A lysine closes the chain of the target, a universal stress family protein from Bordetella. It sits at the tip of an exposed strand, where it offers a partner a positive charge, a long carbon stem and backbone hydrogen bonds.

The target sequence: MLKILVPVDGSDAALRALQDAIDLAKDSRQGGELFLLNVQVPIVSGHAKRFLSQDQIDSYYKAESDEAFERALPLAQASGLTVHSDMRNGQYGDTIVGYAKEKGCTRIVMGTRGLGSVGGLLLGSVAQKVISLSPLPVTLVK

The starting design, a 65-residue minibinder: SNSSYLTLSFELDGEHKTITIKDEEGDIEEAKEILIKVLEQLLEHDDDLTEESKETLRKFIKMLQ

Co-folded model of the target and the binder:
Amino acid sequence: MLKILVPVDGSDAALRALQDAIDLAKDSRQGGELFLLNVQVPIVSGHAKRFLSQDQIDSYYKAESDEAFERALPLAQASGLTVHSDMRNGQYGDTIVGYAKEKGCTRIVMGTRGLGSVGGLLLGSVAQKVISLSPLPVTLVK
Amino acid sequence: SNSSYLTLSFELDGEHKTITIKDEEGDIEEAKEILIKVLEQLLEHDDDLTEESKETLRKFIKMLQ
Repeated sequence: MLKILVPVDGSDAALRALQDAIDLAKDSRQGGELFLLNVQVPIVSGHAKRFLSQDQIDSYYKAESDEAFERALPLAQASGLTVHSDMRNGQYGDTIVGYAKEKGCTRIVMGTRGLGSVGGLLLGSVAQKVISLSPLPVTLVK
Repeated sequence: SNSSYLTLSFELDGEHKTITIKDEEGDIEEAKEILIKVLEQLLEHDDDLTEESKETLRKFIKMLQ
């Protein structure tokens, strides 16, 4: 049974990664499940915190996560596979690996862009962190 | 369509690693460049690598070029 972790952030790259994960799970004789994860990096600026309660901060993260799932969740649900979705606050690489362990994921499929940065150095550093910390196979989809 | 993918499997310090780069446009040279960048990041930023593991990474980078 494949349990495929797909980080999502609302980007086209994340959607391409999700489609690849869907194809992989459907091609598997044992089938597969999808685990969609949105990672929200904690607010580091005190400006927003001055005006918001914890409940408002939590609602803000949820609204941002809902936006990130807007295209991904319908695509995954239309596949007919079992779909799990969650949001976590934390650093991208550590959170992805920790969630994979928590859920018993068997591999990670993620976009080459969009996880905290566009077109740059952060692509390599998030992927490097995931690969360094996890024994799971990693597919990077461009 | 002509998607391309490139998979590298190897051991670093006794732990098995598998990395696949998939390019929807089918550009194998671009997939090689992405994989090289990932391996270079491992070499540069993974402080716990043994010299044997570093040499393994250097060999794969050279092979991909």

Every structure and binding outcome here is a computational estimate, and none has been measured.

The binder lays its second strand along the target's last, with Thr18, Thr20 and Lys22 making backbone hydrogen bonds to target Val138, Leu140 and Lys142. Its first helix reaches from that lysine to target Gln128, Ile131 and Ser132. Each candidate alters the binder and is compared with the reference, the best design so far.

We begin with S9N and K62E. Binder Ser9, in the first strand, and Lys62, in the second helix, have no regular contact with the target. Under these changes, predicted affinity goes down. Neither new residue reaches the target, so the contacts offer no explanation, and the starting design remains the reference.

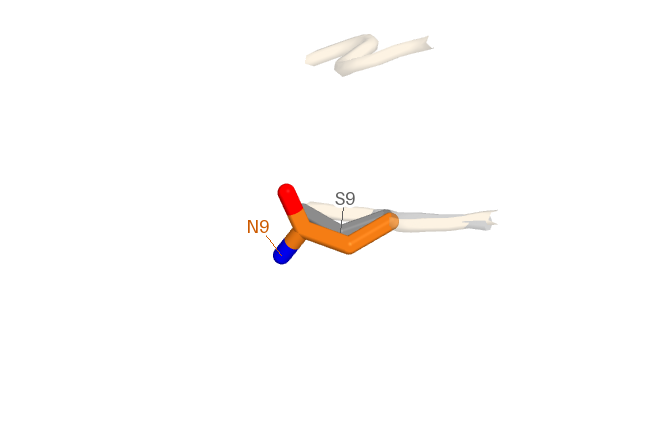
S9N, with no target residue near enough to draw; close-ups show old side chains in gray, new ones in orange and target residues in blue. The close-ups each come from a single predicted structure, whose polar contacts are dashed; a bond that most other predictions lack is treated as absent in the text.

Next come T18I and K22R, on the pairing strand. Binder Thr18 rests on target Pro137, while Lys22 lies against target Val141 and forms a salt bridge with target Asp20. Once this variant is considered, binding is expected to decrease. Ile18 keeps the threonine's contacts, and Arg22 keeps the salt bridge but leaves Val141. Elsewhere the binder gains a contact with target Leu123 and loses those with Pro135 and Ser132. Preserving the charge pair is apparently not enough.

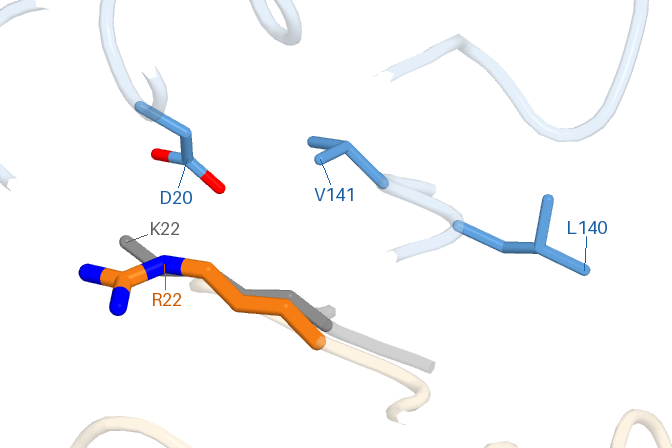
K22R beside target Asp20, Leu140 and Val141.

Now take E15L, K22M and E24A. Binder Glu15 touches target Pro135, Lys22 pairs with target Asp20, and loop residue Glu24 sits near that same aspartate, like charge against like. The predicted call is worse. Met22 settles on target Thr139 and Val141, but Leu15 and Ala24 find no lasting partner, and the hydrogen bond to target Ser132 goes. Relieving the repulsion may not repay these losses and that of the salt bridge.

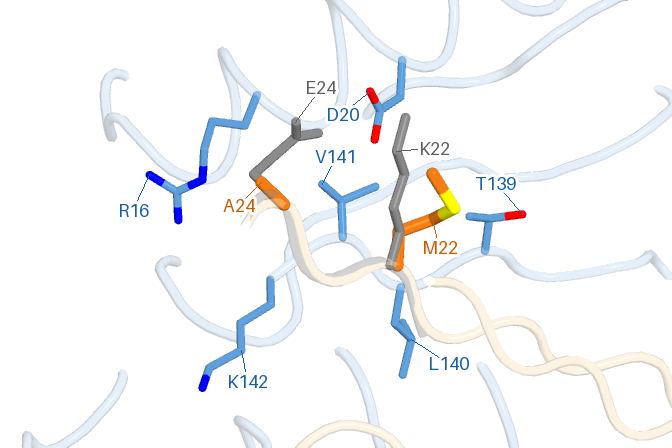
K22M and E24A near target Arg16, Asp20, Thr139 and Val141.

K22I and E24L also replace the two charges beside target Asp20. Together they likely make a better binder than the reference. Ile22 covers target Thr139 and Val141, and Leu24 lies against target Arg16 and Val141. The binder also picks up contacts with target Leu122, Leu123 and Lys142, while losing Pro135 and the Ser132 hydrogen bond. Isoleucine suits a strand, and leucine reaches surface that alanine did not, so nonpolar burial plausibly explains the pair's gain. This becomes the reference.

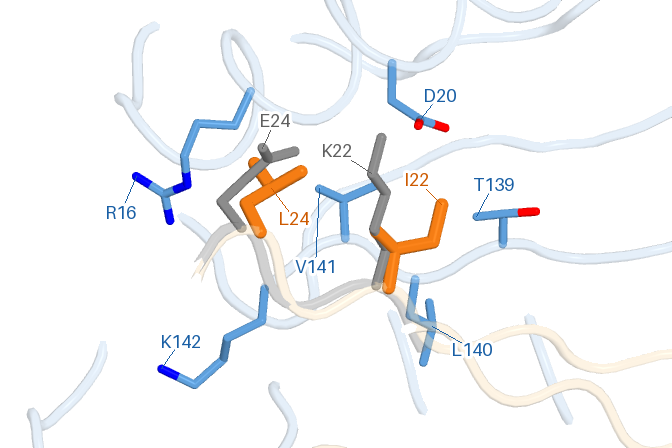
K22I and E24L with target Arg16, Asp20, Thr139 and Val141.

D23N and E33A each remove a negative charge. Binder Asp23, on the strand, leans on target Lys142, and Glu33, in the first helix, grazes target Leu122. Under the pair, modelled affinity goes up. Asn23 and Ala33 only brush those same partners, so added contact is not the reason. Alanine's preference for helices might contribute. Both changes are carried forward.

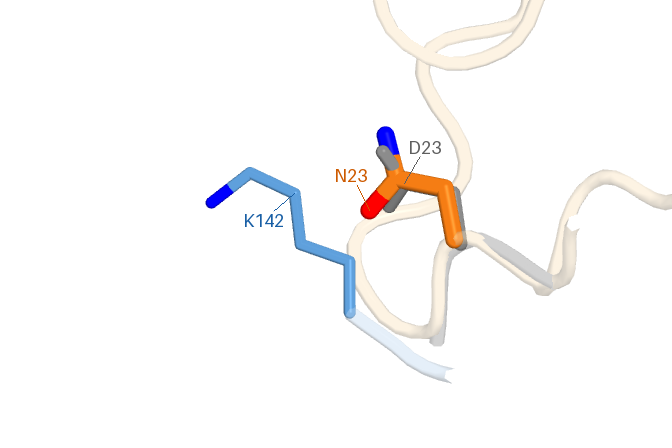
D23N next to target Lys142.

Consider N23D with Q41Y. Binder Asn23 skims target Lys142, and Gln41, in the first helix, rests on target Gln128. With this variant, binding is expected to decrease relative to the reference. Asp23 and Tyr41 make much the same contacts as their predecessors, which leaves the drop unexplained. Notice that an acid placed near a lysine does not necessarily form a salt bridge.

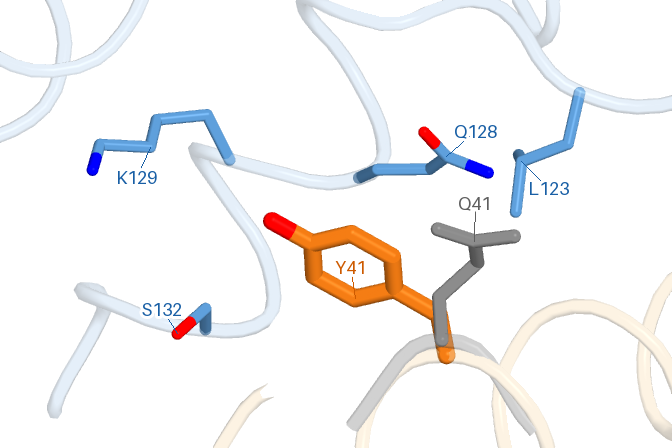
Q41Y among target Leu123, Gln128, Lys129 and Ser132.

The next candidate combines E15P, L24F and Q41E. Binder Glu15 lightly touches the target loop around Pro135, Leu24 lies on target Arg16 and Val141 with a backbone bond to Lys142, and Gln41 meets target Gln128. The computed call is far worse. No reliable bound arrangement emerges, so new contacts cannot be read. Proline lacks the amide hydrogen used in strand pairing, and phenylalanine may crowd the leucine's place, but neither is tested alone.

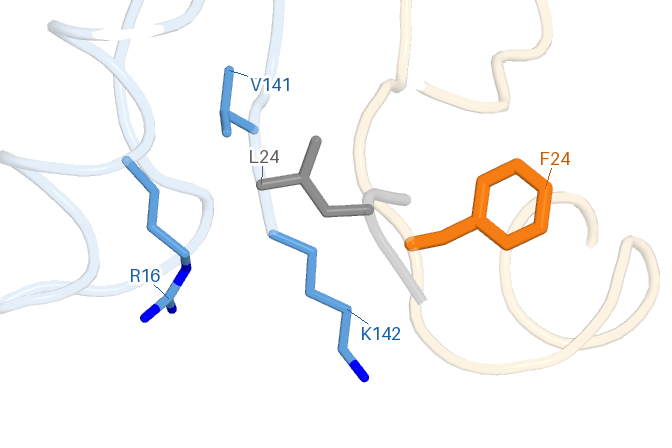
L24F with target Arg16, Val141 and Lys142.

Turn to E15S, K37R and V38A. Binder Glu15 is at the fringe of the site, while in the first helix Lys37 and Val38 both contact target Leu123, and Val38 also touches target Ile131. This is likely a much poorer binder than the reference. Its placement on the target is too uncertain to interpret. Altering two neighbors over Leu123 at once could unsettle the helix, though that is conjecture.

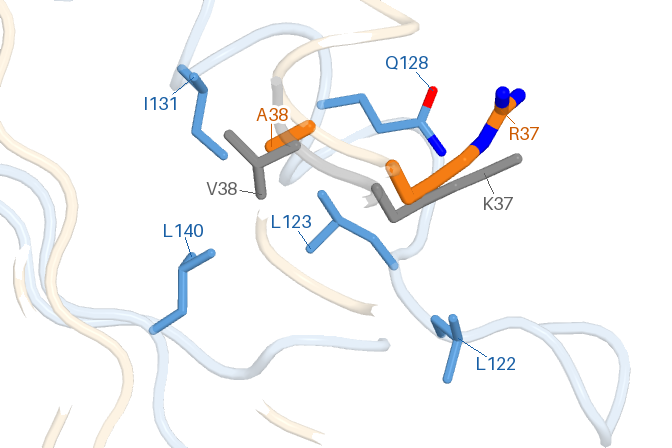
V38A and K37R near target Leu122, Leu123 and Ile131.

T18V and Q41Y act at binder Thr18, over target Pro137, and Gln41, against target Gln128. Under these two changes, predicted affinity falls sharply. Yet Val18 retains the packing and backbone bond, Tyr41 reaches target Ser132 as well as Gln128, and binder Asn23 draws against target Lys142. The contacts do not account for the fall, and the reference stands.

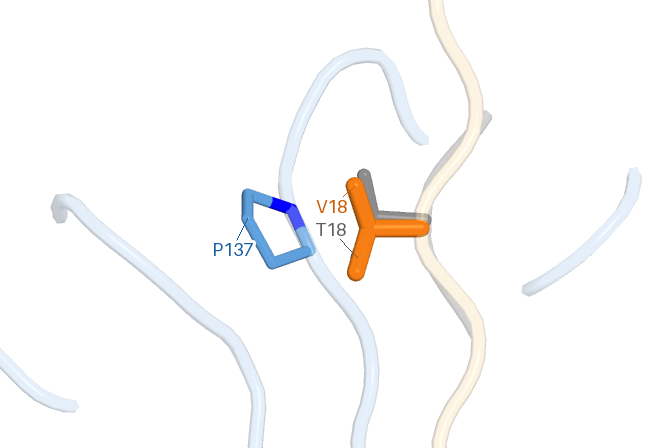
T18V beside target Pro137.

Now examine N23L, L24I and A33L. Binder Asn23 and Ala33 have glancing contacts with target Lys142 and Leu122 respectively, and Leu24 spans target Arg16 and Val141. Once these changes are made, binding is expected to weaken. Leu23 does lie against Lys142, but Ile24 gives up Arg16 and Leu33 finds no stable partner. Binder Glu30 and Ile34 also stop packing on Lys142, and Ile34 leaves target Thr112. Fit seems to matter more than added hydrophobicity.

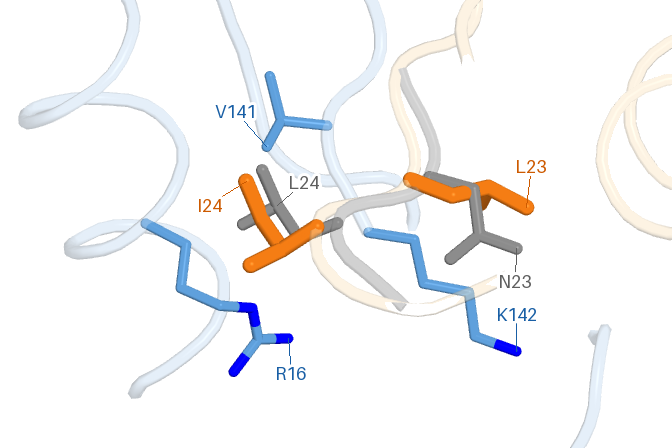
L24I and N23L with target Arg16, Val141 and Lys142.

I19V, N23H and I34S involve both strand and helix. Binder Ile19 sits on target Ile131, Asn23 is at the edge of target Lys142, and Ile34 contacts target Thr112, Leu122 and Lys142 together. The predicted call is much worse, with no dependable model of the complex. A small polar serine could hardly fill the space of Ile34, which makes it a reasonable suspect, although the other changes may share the blame.

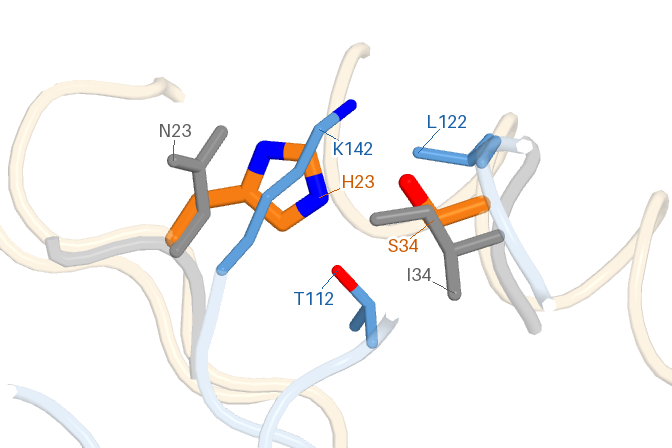
I34S and N23H near target Thr112, Leu122 and Lys142.

Next are I21V, V38A and M63K. Binder Ile21 packs against target Leu140, Val38 against target Leu123 and Ile131, and Met63, in the second helix, is off the interface. The trio likely gives a better binder. Val21 now only grazes Leu140, and Ala38 keeps just Ile131. However, binder Asn23 and Ala33 close on target Lys142 and Leu122, and Gln41 gains a hydrogen bond to target Ser132. Binder Lys17 loses two hydrogen bonds, and Leu42 leaves Ser132. Smaller side chains may let the helix reseat, and Ala38 is evidently tolerable in this setting. This is the new reference.

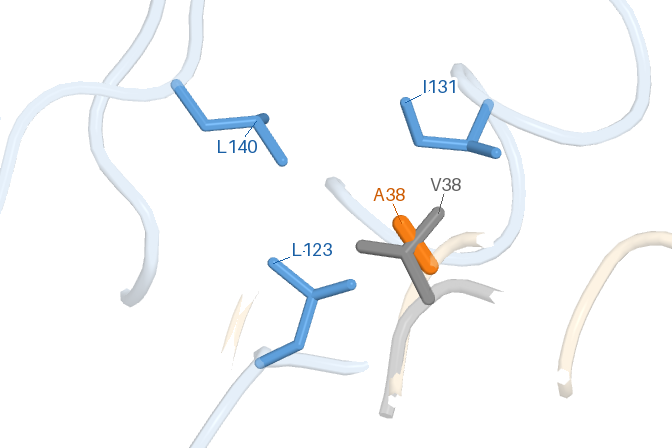
V38A with target Leu123, Ile131 and Leu140.

Take Y5F, A33E and H45Q. Binder Tyr5, in the first strand, makes no lasting target contact, whereas helix residues Ala33 and His45 touch target Leu122 and Ser132 respectively. Under this set, modelled affinity holds steady. Glu33 still meets Leu122, Gln45 merely brushes target Lys129 and Ser132, and binder Lys17 regains its bond to the backbone of target Ile131. Alanine thus seems dispensable at position 33, but the reference is unchanged.

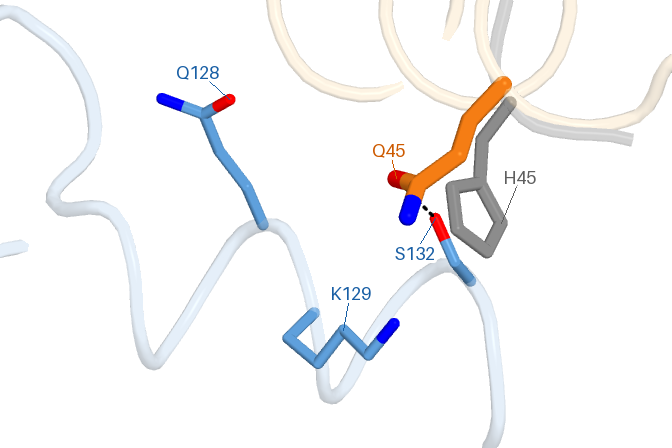
H45Q beside target Gln128, Lys129 and Ser132.

T20K, I22W and A38L each enlarge a side chain. Binder Thr20 and Ile22 pair with the target strand and cover its Thr139, with Ile22 also on Val141, while Ala38 faces target Ile131. With this variant, binding is expected to decrease greatly. No trustworthy docked structure results. The added bulk may keep the strands from meeting, and a lysine could be repelled by nearby target Arg107.

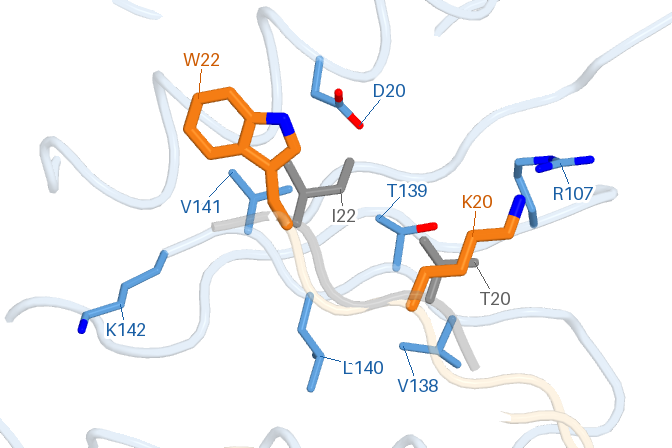
I22W and T20K with target Asp20, Arg107 and the strand from Val138 to Lys142.

Now consider N23E, Q41N and D46Q. Binder Asn23 lies on target Lys142, Gln41 touches target Gln128 and hydrogen-bonds to Ser132, and loop residue Asp46 has no consistent partner. The computed call is better. Glu23 stays on Lys142, Asn41 hydrogen-bonds to Gln128, and Gln46 takes over Ser132. Binder Lys17 recovers its bonds to the backbone of target Ile131 and Ser132, and Leu24 its backbone bond to Lys142, although Glu30 and Ala38 lose some packing. The richer hydrogen bonding probably explains the gain, and all three changes enter the reference.

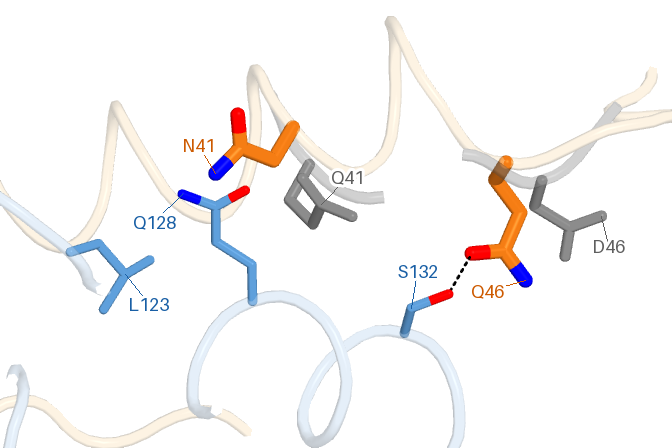
Q41N and D46Q near target Leu123, Gln128 and Ser132.

Another candidate carries T18V, E25D and D47K. Binder Thr18 rests on target Pro137, while loop residues Glu25 and Asp47 stay clear of the target. It is likely on par with the reference, which is kept. Val18 reproduces the threonine's contacts and the loop residues remain unengaged, suggesting that the hydroxyl at position 18 is not essential here.

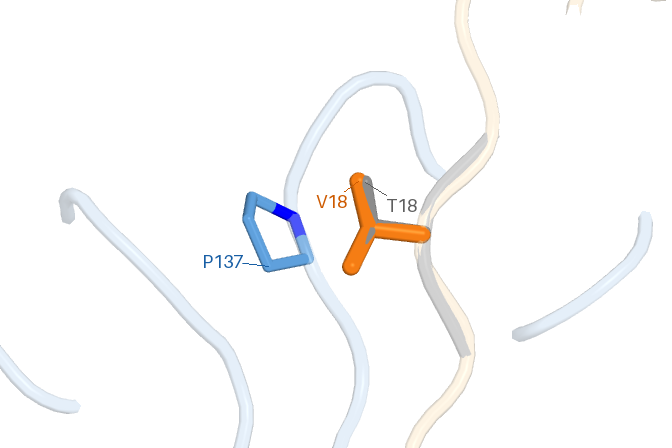
T18V against target Pro137.

Take N2P with N41Y. Binder Asn2, near the chain's start, is away from the interface, and Asn41 hydrogen-bonds to target Gln128. Under these changes, predicted affinity stays level. Pro2 makes no contact, and Tyr41 trades the hydrogen bond for packing on target Gln128 and Ser132. Binder Glu30 regains packing on target Lys142 as Lys37 leaves target Leu122. Tyrosine at 41 accompanied losses earlier, so its effect probably depends on its surroundings. The reference stays.

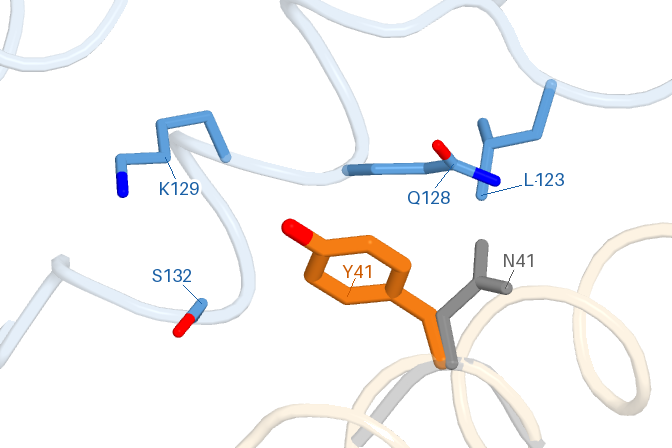
N41Y among target Leu123, Gln128, Lys129 and Ser132.

The best design overall is the reference reached with N23E, Q41N and D46Q, which also carries I21V, K22I, E24L, E33A, V38A and M63K. It is predicted to bind far better than the start, with a confidently modelled interface.

Its sequence: SNSSYLTLSFELDGEHKTITVIELEGDIEEAKAILIKALENLLEHQDDLTEESKETLRKFIKKLQ

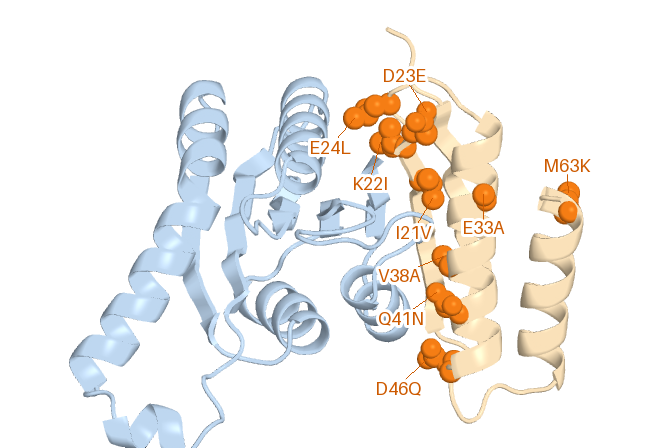
The final complex, with the target pale blue, the binder pale orange and side chains that differ from the start as orange spheres.

The predictions favor a binder strand paired with target Val138, Leu140 and Lys142 through positions 18, 20, 22 and 24. They favor compact branched side chains at 18 to 22, including Ile19 on target Ile131 and Ile22 on Thr139, followed by leucine at 24 across target Arg16 and Val141. Target Lys142 is best surrounded, with binder Glu23 and Ile34 against it and Glu30 supplying a salt bridge.

Along the binder helix, the favored pattern is a large nonpolar residue at 34, the stem of Lys37 over target Leu122 and Leu123, a small residue at 38, and Leu42 on target Ile131. Polar side chains complete the site: binder Lys17 bonds to the backbone of target Ile131, Ser132 and Ser134, Asn41 to Gln128, and Gln46 to Ser132. Since changes always came in groups, the cautions are provisional, but the predictions argue against bulky residues at 20, 22 and 24, proline in the pairing strand, a small polar residue at 34, and an acid beside target Asp20.